Mutating a nanobody against a glyoxalase-family protein

The target was a glyoxalase/fosfomycin resistance/dioxygenase domain-containing protein.

Target sequence: MSKPETVDEKQAAPMAPFHLAVPVHSMKEAKHFYGTILALQEGHGTTQYQIYNMWGHQLVIHDAGPTYRCLDLPVAHDEIPMPHFGVCLSVPEFQWLAKHLTTQRVTFHIKPHVRYEGTHGEQWKMFLKDPSGNNLEFKALRDATKLLAKYDV

Starting nanobody sequence: QVQLQESGGGLVQPGGSLRLSCAASGSISDSNVLGWYRQAPGKQREQVATIVDEDLISYADSVKGRFTISRDNAKNTVYLQMNSLKPEDTAVYYCNALPGLRGGKPVDSWGQGTQVTVSS

This is the structural model for those sequences.
């Protein structure tokens, strides 16, 4: 009957957006990183803070003065920097972002790569730092419906 | 902005091969993610393979080792080489281009699809 092969489903309520505020040592350098290098859409801002649309979530950068630097506390395995934040992307979104960041000549803290290849837990991951040393992780699950799964589905 | 046209589908016996092509009209940057998806009757569309460059390729588990995606930026074309075809590969195959996420919502471009039928 209808053109689409999908069945009609009840409209689910949108998930509430996550909100995160992070300190930065220079609003100018941070705006270049988040707005230009990461290509995030800017929202409202002042000289002291700037809102970004981070894949539908709200990220706010706050001026913390020129001496702020993120304390880097690696996790015991895999040398993962802590704290870190980011987004679970679709695989195509991850692929686009990885290429875009490479074109912008970003130095990755951990280069884009695949973990657990060939398993149900297969995922793409990459880490980078903003100019203040705040850590970002982007990842993509092969099957986005498995975000919270325990591998028995 | 980008228009996509698939070709190369058809009827093939199990174990056979086909090469699908997707020509893009309009500007395609090297940062666009190009891909192949497929949809069998009564099923949801699924990713088959996506590529941005030779180091950033993703395949569905069901096609790894049998299918190869490649792109030719000079011709604005993405290819899917399909080897060792099985009846389960029967579907309409769609080309997709993801130009990026700047300016809000992503705006994917889709081709009209090409039928692949694997049947004895």
């Amino acid at each position: 009957m209808s053109k689409p092969e999908t069945v009609d489903e009840k409209q689910a309520a949108p998930m509430a957006p996550f909100h995160l505020a992070v300190p930065v040592h220079s609003m100018k350098e941070a705006k270049h990183f988040y707005g230009t290098i990461l290509a995030l859409q800017e929202g409202h801002g002042t000289t002291q803070y700037q809102i970004y649309n981070m894949w539908g979530h709200q990220l706010v950068i706050h001026d913390a003065g020129p001496t702020y630097r993120c304390l880097d506390l690696p996790v015991a395995h895999d040398e993962i920097p802590m704290p870190h934040f980011g987004v679970c992307l679709s695989v195509p979104e991850f692929q686009w972002l990885a290429k875009h960041l490479t074109t912008q000549r970003v130095t990755f803290h951990i280069k884009p790569h695949v973990r657990y290849e060939g398993t149900h837990g297969e995922q793409w991951k990459m880490f980078l730092k903003d100019p203040s040393g705040n850590n970002l992780e982007f990842k993509a699950l092969r099957d986005a419906t498995k975000l919270l799964a325990k591998y028995d589905v | 902005q980008v228009q996509l046209q698939e070709s190369g589908g058809g009827l093939v016996q199990p174990g056979g091969s086909l090469r699908l092509s997707c020509a893009a009209s309009g500007s395609i940057s090297d940062s666009n993610v190009l891909g192949w998806y497929r949809q069998a009757p009564g099923k949801q569309r699924e990713q088959v393979a996506t590529i941005v460059d030779e180091d950033l390729i993703s395949y569905a588990d069901s096609v790894k080792g049998r299918f190869t995606i490649s792109r030719d930026n000079a011709k604005n074309t993405v290819y899917l080489q399909m080897n060792s075809l099985k009846p389960e590969d029967t579907a309409v195959y769609y080309c997709n281009a993801l130009p990026g996420l700047r300016g809000g919502k992503p705006v994917d471009s889709w081709g009209q699809g090409t039928q692949v039928t694997v049947s004895s």

All structures and outcomes here were computed predictions, and none was confirmed by experiment.

The first trial changed the binder's serine 31 to glutamine, in CDR1 (numbering is sequential along each chain). The serine only grazed the target's Trp96, Lys99, His100 and Thr103. Predicted affinity rose, and the variant became the parent sequence, the basis for further mutation and comparison. Gln31 hydrogen-bonded to Thr103, to the His100 backbone and, through its own backbone, to Trp96. The longer polar side chain probably reached partners on this helix that serine could not.

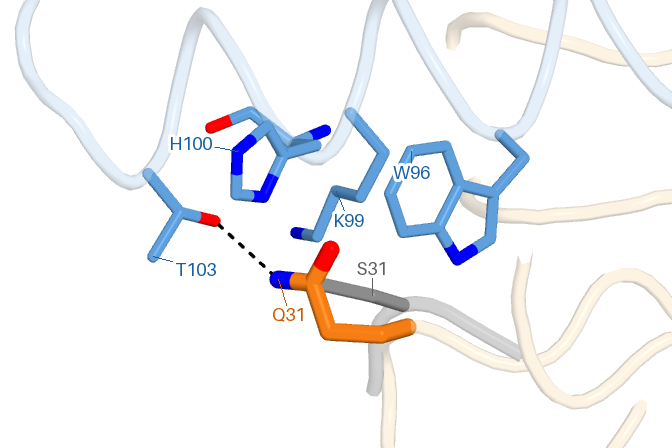
Serine 31 to glutamine, with the old side chain gray, the new one orange and the target's Trp96, Lys99, His100 and Thr103 blue. Here and below, any dashes link polar atoms that lie close in one sampled model; some don't hold up in repeat predictions, and the text doesn't count them.

The second trial combined valine 52 to methionine, aspartate 53 to serine and proline 106 to glycine. Val52 had rested against the target's Gln95 and Lys99, Asp53 had formed a salt bridge with Lys99, and Pro106 had brushed Glu93. The variant was predicted to bind far more weakly and was dropped. It could not be placed reliably on the target, so the loss of the charge pair was only one possible cause.

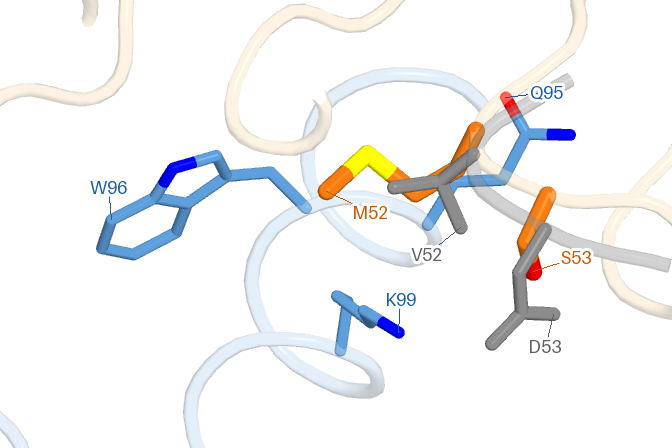
Valine 52 to methionine and aspartate 53 to serine, with the target's Gln95, Trp96 and Lys99.

The third trial changed valine 33 to glutamate and aspartate 53 to glutamate. Val33 had nestled among the target's Pro92, Gln95 and Trp96, while Asp53 paired with Lys99. Predicted affinity fell sharply, and the parent sequence stayed. No dependable binding arrangement emerged. Burying a charge against proline and tryptophan is generally costly, although the two mutations were not tested apart.

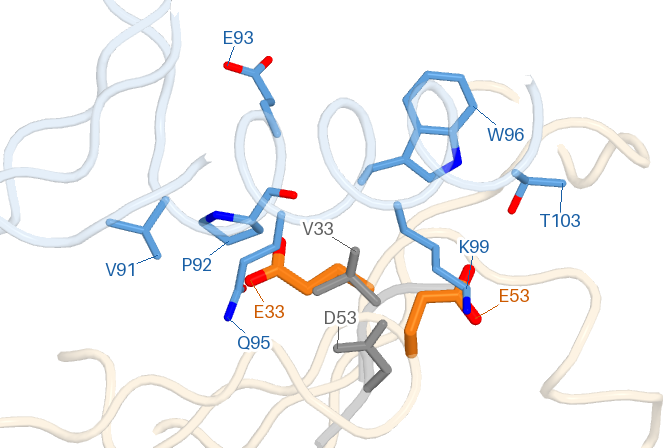
Valine 33 to glutamate and aspartate 53 to glutamate, laid onto the earlier pose near the target's Pro92, Gln95, Trp96 and Lys99.

The fourth trial changed isoleucine 51 to leucine, at a CDR2 position in marginal contact with the target's Gln95. The mutation was predicted to diminish binding and was discarded. Leucine's contact was equally marginal, leaving no local explanation, though the binder's Lys64 lost a salt bridge to the target's Glu117.

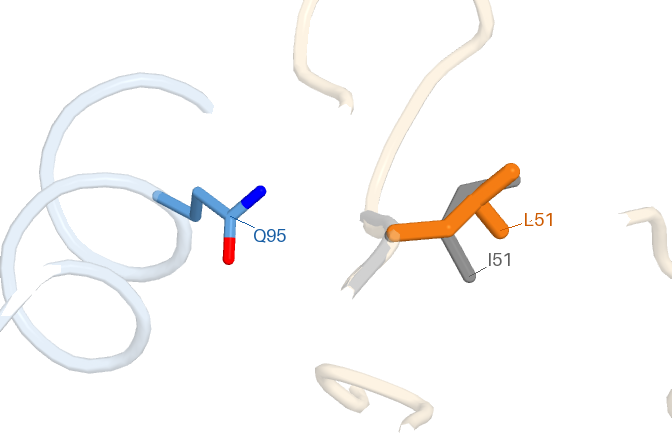
Isoleucine 51 to leucine, with the target's Gln95.

The fifth trial changed proline 99 to leucine and arginine 102 to serine, both in CDR3. The proline had skimmed the target's Trp96, and the arginine had no consistent partner in the parent sequence. The pair was predicted to boost binding and was carried forward. Neither new residue gained a contact, but the binder's Gln31 settled against the target's Trp96 and His100, suggesting an indirect benefit.

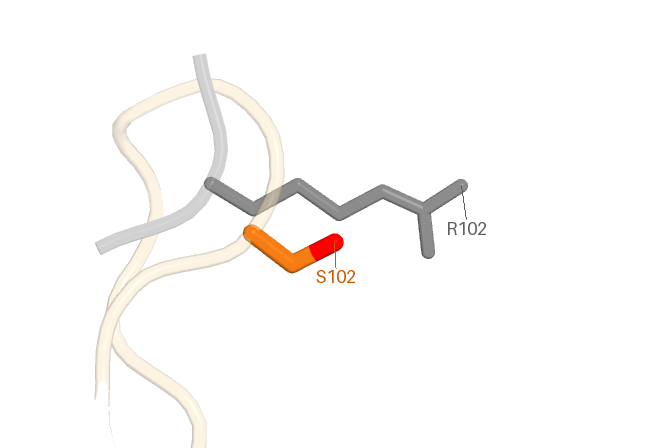
Arginine 102 to serine, with no target residue close enough to be drawn.

The sixth trial combined leucine 34 to methionine, leucine 101 to serine and proline 106 to isoleucine. Leu34 had no lasting contact, Leu101 lay against the target's Trp55 and Trp96, and Pro106 grazed Glu93. Predicted affinity was about the same, so the parent sequence stood. Ser101 still touched Trp96 and hydrogen-bonded to Glu93, Ile106 leaned on Glu93, and Met34 stayed uninvolved. The gains may have been offset by the binder's Ser58 losing the target's Trp124 and Arg142.

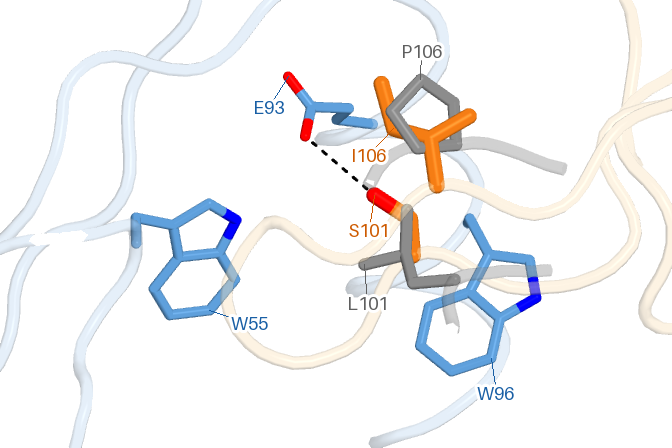
Leucine 101 to serine and proline 106 to isoleucine, with the target's Trp55, Glu93 and Trp96.

The seventh trial changed glutamine 31 to glutamate. The glutamine had lain along the target's Trp96, Lys99 and His100 and hydrogen-bonded to the Trp96 backbone. Predicted binding hardly changed, and glutamine was retained. Glu31 hydrogen-bonded to the target's His100 and Thr103, so a polar side chain of similar length apparently served as well, charged or not.

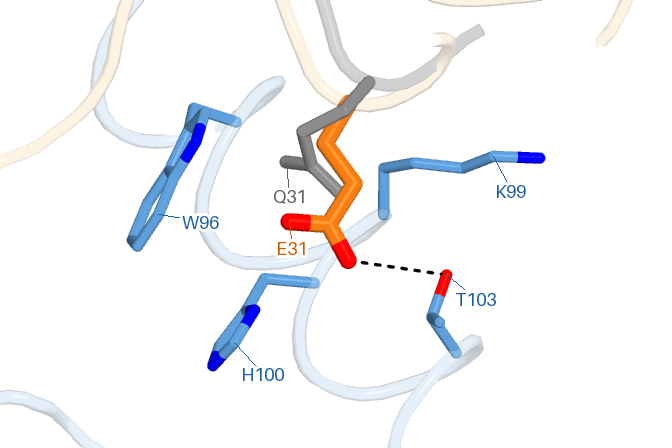
Glutamine 31 to glutamate, with the target's Trp96, Lys99, His100 and Thr103.

The eighth trial changed glutamine 31 to phenylalanine, starting from the same helix contacts. This variant was predicted to bind far more weakly and was set aside. Phe31 rested only on the target's Lys99. The bulky ring probably fitted poorly, and it could not supply the hydrogen bonds of glutamine or glutamate.

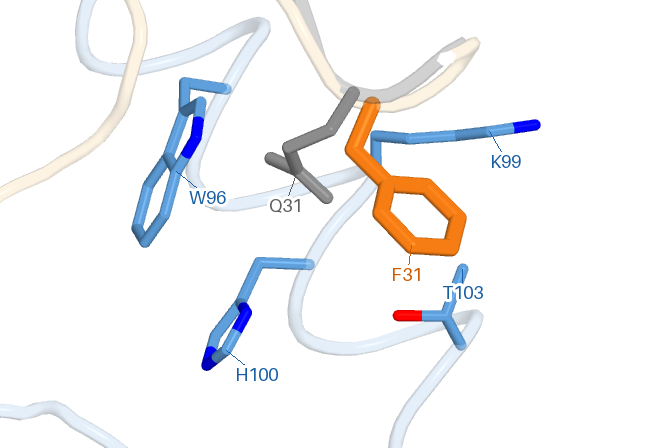
Glutamine 31 to phenylalanine, with the target's Trp96, Lys99, His100 and Thr103.

The ninth trial changed only leucine 101 to serine and proline 106 to isoleucine. As before, the leucine had contacted the target's Trp55 and Trp96, and the proline had brushed Glu93. Predicted affinity held roughly steady, and neither mutation was kept. Both new residues again engaged Glu93, perhaps compensating for the lost Trp55 contact. The resemblance to the sixth trial suggested that the binder's Met34 had mattered little.

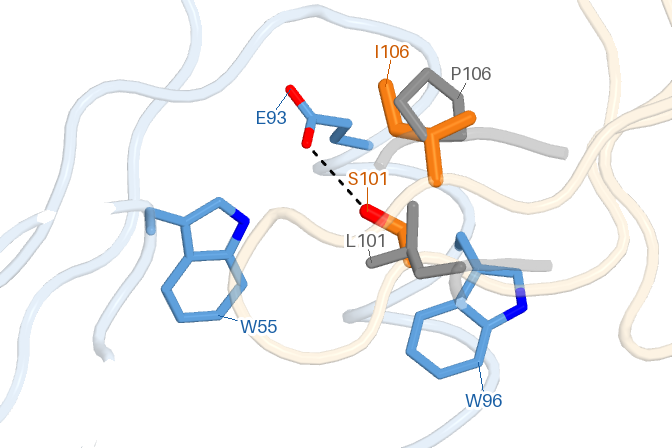
Leucine 101 to serine and proline 106 to isoleucine, beside the target's Trp55, Glu93 and Trp96.

The tenth trial combined leucine 56 to asparagine, leucine 98 to alanine and glycine 104 to arginine. Leu56 had contacted the target's Ala98 and Trp124, with a backbone hydrogen bond to Gln95. Leu98 had covered the target's Pro92 and Trp96, and Gly104 had skimmed Trp55 and Glu93. Predicted affinity fell, and the variant was dropped. Asn56 added hydrogen bonds to Gln95, but the new alanine had no steady partner and Arg104 made only glancing contacts. The polar gains probably did not repay the lost hydrophobic packing.

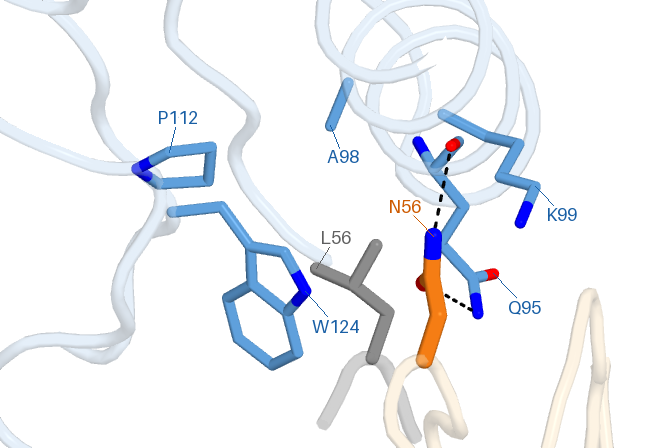
Leucine 56 to asparagine, with the target's Gln95, Ala98 and Trp124.

The eleventh trial changed serine 58 to proline and tyrosine 59 to histidine. Ser58 had touched the target's Trp124, and both it and the Tyr59 backbone had hydrogen-bonded to Arg142. The pair was predicted to diminish binding greatly and was rejected. Those contacts vanished, as did the salt bridge from the binder's Asp53 to the target's Lys99. Proline may have distorted the CDR2 backbone, though histidine could also have contributed.

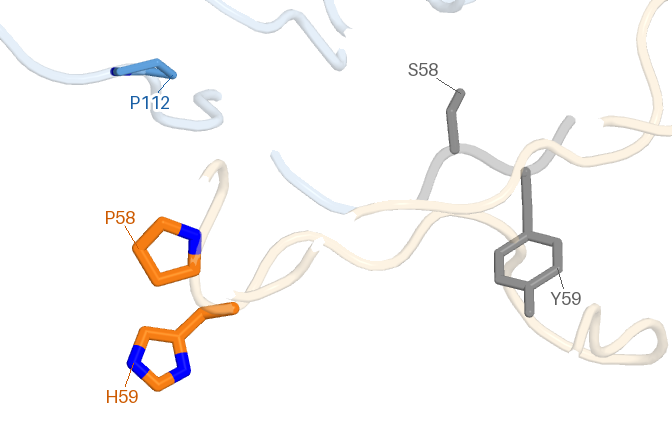
Serine 58 to proline and tyrosine 59 to histidine, with the old binder laid onto the new pose near the target's Pro112.

The twelfth trial combined leucine 56 to valine, leucine 98 to glycine and leucine 99 to tyrosine. On the target, the first leucine had met Ala98 and Trp124, the second Pro92 and Trp96, and the third just reached Trp96. Predicted affinity fell steeply, leaving the parent sequence in place. No trustworthy pose was obtained, but trimming two packing leucines was a plausible cause.

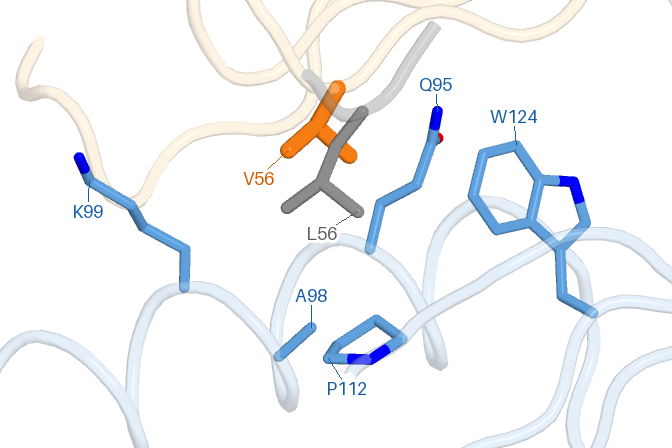
Leucine 56 to valine, laid onto the earlier pose near the target's Gln95, Ala98 and Trp124.

The thirteenth trial combined asparagine 32 to tyrosine, leucine 101 to serine and aspartate 108 to glutamate. Only Leu101 had steady partners, the target's Trp55 and Trp96. The variant was predicted to bind more tightly and became the parent sequence. Ser101 merely grazed the tryptophans, and the other two remained without partners. Nearby, the binder's Asp30 gained a salt bridge to the target's Lys99, Gln31 traded its Trp96 and Lys99 contacts for a hydrogen bond to Thr103, and Ser102 bonded to the target's Leu38 backbone. The loops may have resettled, but no single mutation could be credited.

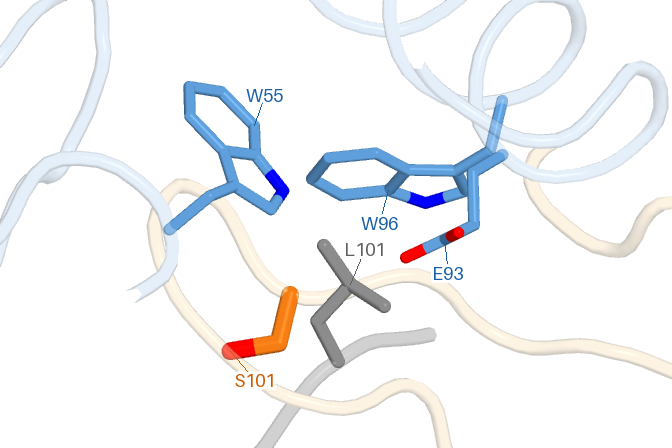
Leucine 101 to serine, with the target's Trp55, Glu93 and Trp96.

The fourteenth trial changed valine 33 to proline and serine 102 to threonine. Val33 had sat against the target's Pro92, Gln95 and Trp96, while Ser102 bonded to the Leu38 backbone and touched Ala39, Trp55 and Trp96. Predicted affinity fell, and neither was kept. The pose shifted, leaving Pro33 on the target's Gln95 and Lys99 and Thr102 without a stable contact. Either mutation could have spoiled a close fit.

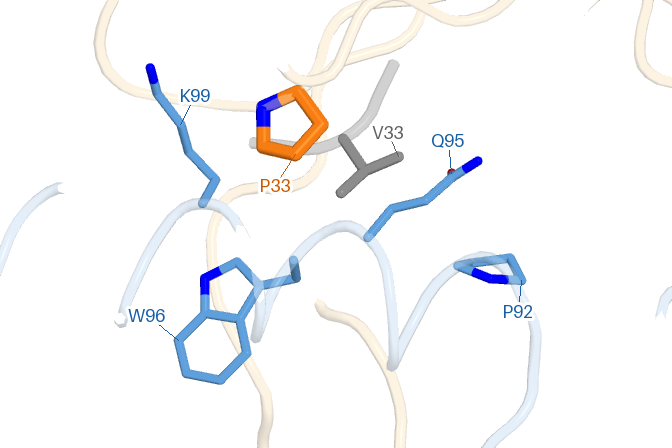
Valine 33 to proline, with the target's Pro92, Gln95, Trp96 and Lys99.

The fifteenth trial changed aspartate 53 to tyrosine, at the salt bridge with the target's Lys99. The variant was predicted to bind more weakly and was discarded. Tyr53 lay against the lysine, but packing apparently could not replace an opposite charge.

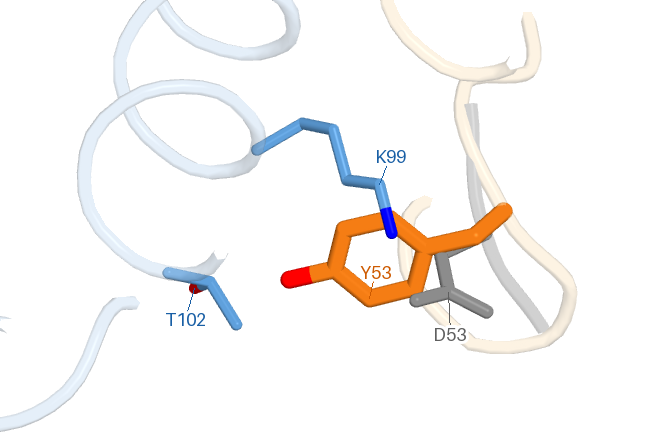
Aspartate 53 to tyrosine, with the target's Lys99 and Thr102.

The sixteenth trial changed leucine 56 to isoleucine, where the side chain had spanned the target's Ala98 and Trp124. The mutation was predicted to diminish binding, so leucine stayed. Ile56 kept Trp124 and the backbone bond to Gln95, but leaned on Gln95 instead of Ala98. Shape, as well as hydrophobicity, seemed to matter here.

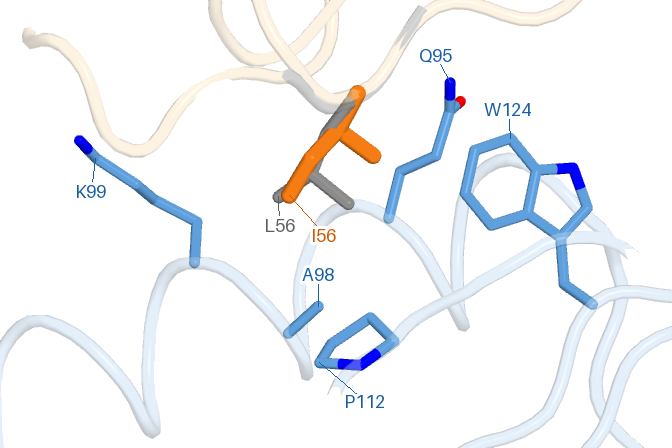
Leucine 56 to isoleucine, with the target's Gln95, Ala98 and Trp124.

The seventeenth trial changed proline 106 to tyrosine. In this parent sequence, the proline rested on the target's Glu93. Predicted affinity was essentially unchanged, and proline remained. Tyr106 only brushed Glu93, suggesting that this contact contributed little.

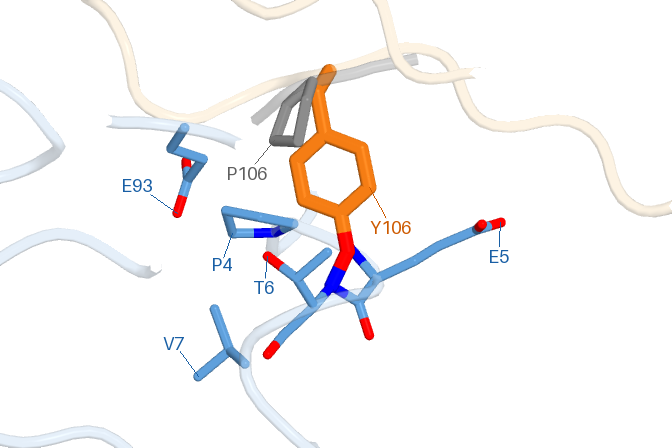
Proline 106 to tyrosine, with the target's Pro4, Glu5, Thr6, Val7 and Glu93.

The eighteenth trial changed glycine 100 to valine and serine 102 to leucine. Gly100 had grazed the target's Trp96, and Ser102 had bonded to the Leu38 backbone beside Ala39, Trp55 and Trp96. The variant was predicted to bind far more weakly and was dropped. Both new side chains pressed on Trp96, but the Leu38 bond disappeared, and the binder's Asp30 and Gln31 lost the target's Lys99 and Thr103, respectively. The added bulk probably displaced these polar contacts.

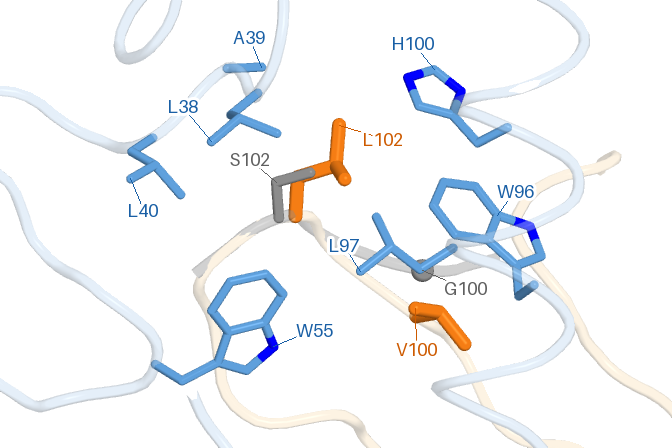
Glycine 100 to valine and serine 102 to leucine, with the target's Leu38, Ala39, Trp55, Trp96 and His100.

The best design came from the thirteenth trial and was predicted to bind far more tightly than the start, with a confidently modelled interface. It carried serine 31 to glutamine, asparagine 32 to tyrosine, proline 99 to leucine, leucine 101 to serine, arginine 102 to serine and aspartate 108 to glutamate.

Final sequence: QVQLQESGGGLVQPGGSLRLSCAASGSISDQYVLGWYRQAPGKQREQVATIVDEDLISYADSVKGRFTISRDNAKNTVYLQMNSLKPEDTAVYYCNALLGSSGGKPVESWGQGTQVTVSS

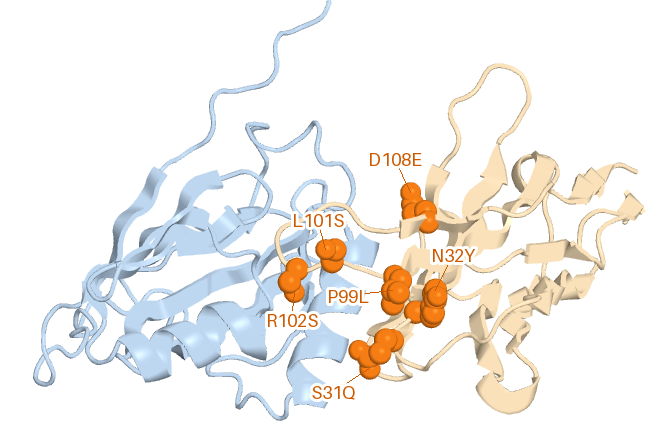
The final complex, with the target pale blue, the binder pale orange and side chains that differ from the start as orange spheres.

Overall, the predictions favored a binder that gripped the target's helix from Pro92 to Thr103. On the binder, this meant glutamine or glutamate at 31 for hydrogen bonding, acidic Asp30 and Asp53 facing the target's Lys99, and aliphatic packing from Val33, Val52, Leu56 and Leu98. Single mutations supported the preferences at 31, 53 and 56, and for isoleucine over leucine at 51, while the rest were inferred from contacts or combined mutations. Beside the helix, the binder's small polar Ser102 reached the target's Leu38 backbone, its Tyr59 backbone held Arg142, and its Lys64 paired with Glu117 and Glu122. Binder position 106 tolerated larger residues. The predictions disfavored aromatic rings at 31 and 53 and altered branching at 56. Less certainly, they argued against charge or proline at 33, proline at 58, a shortened side chain at 98 and added bulk at 100 and 102.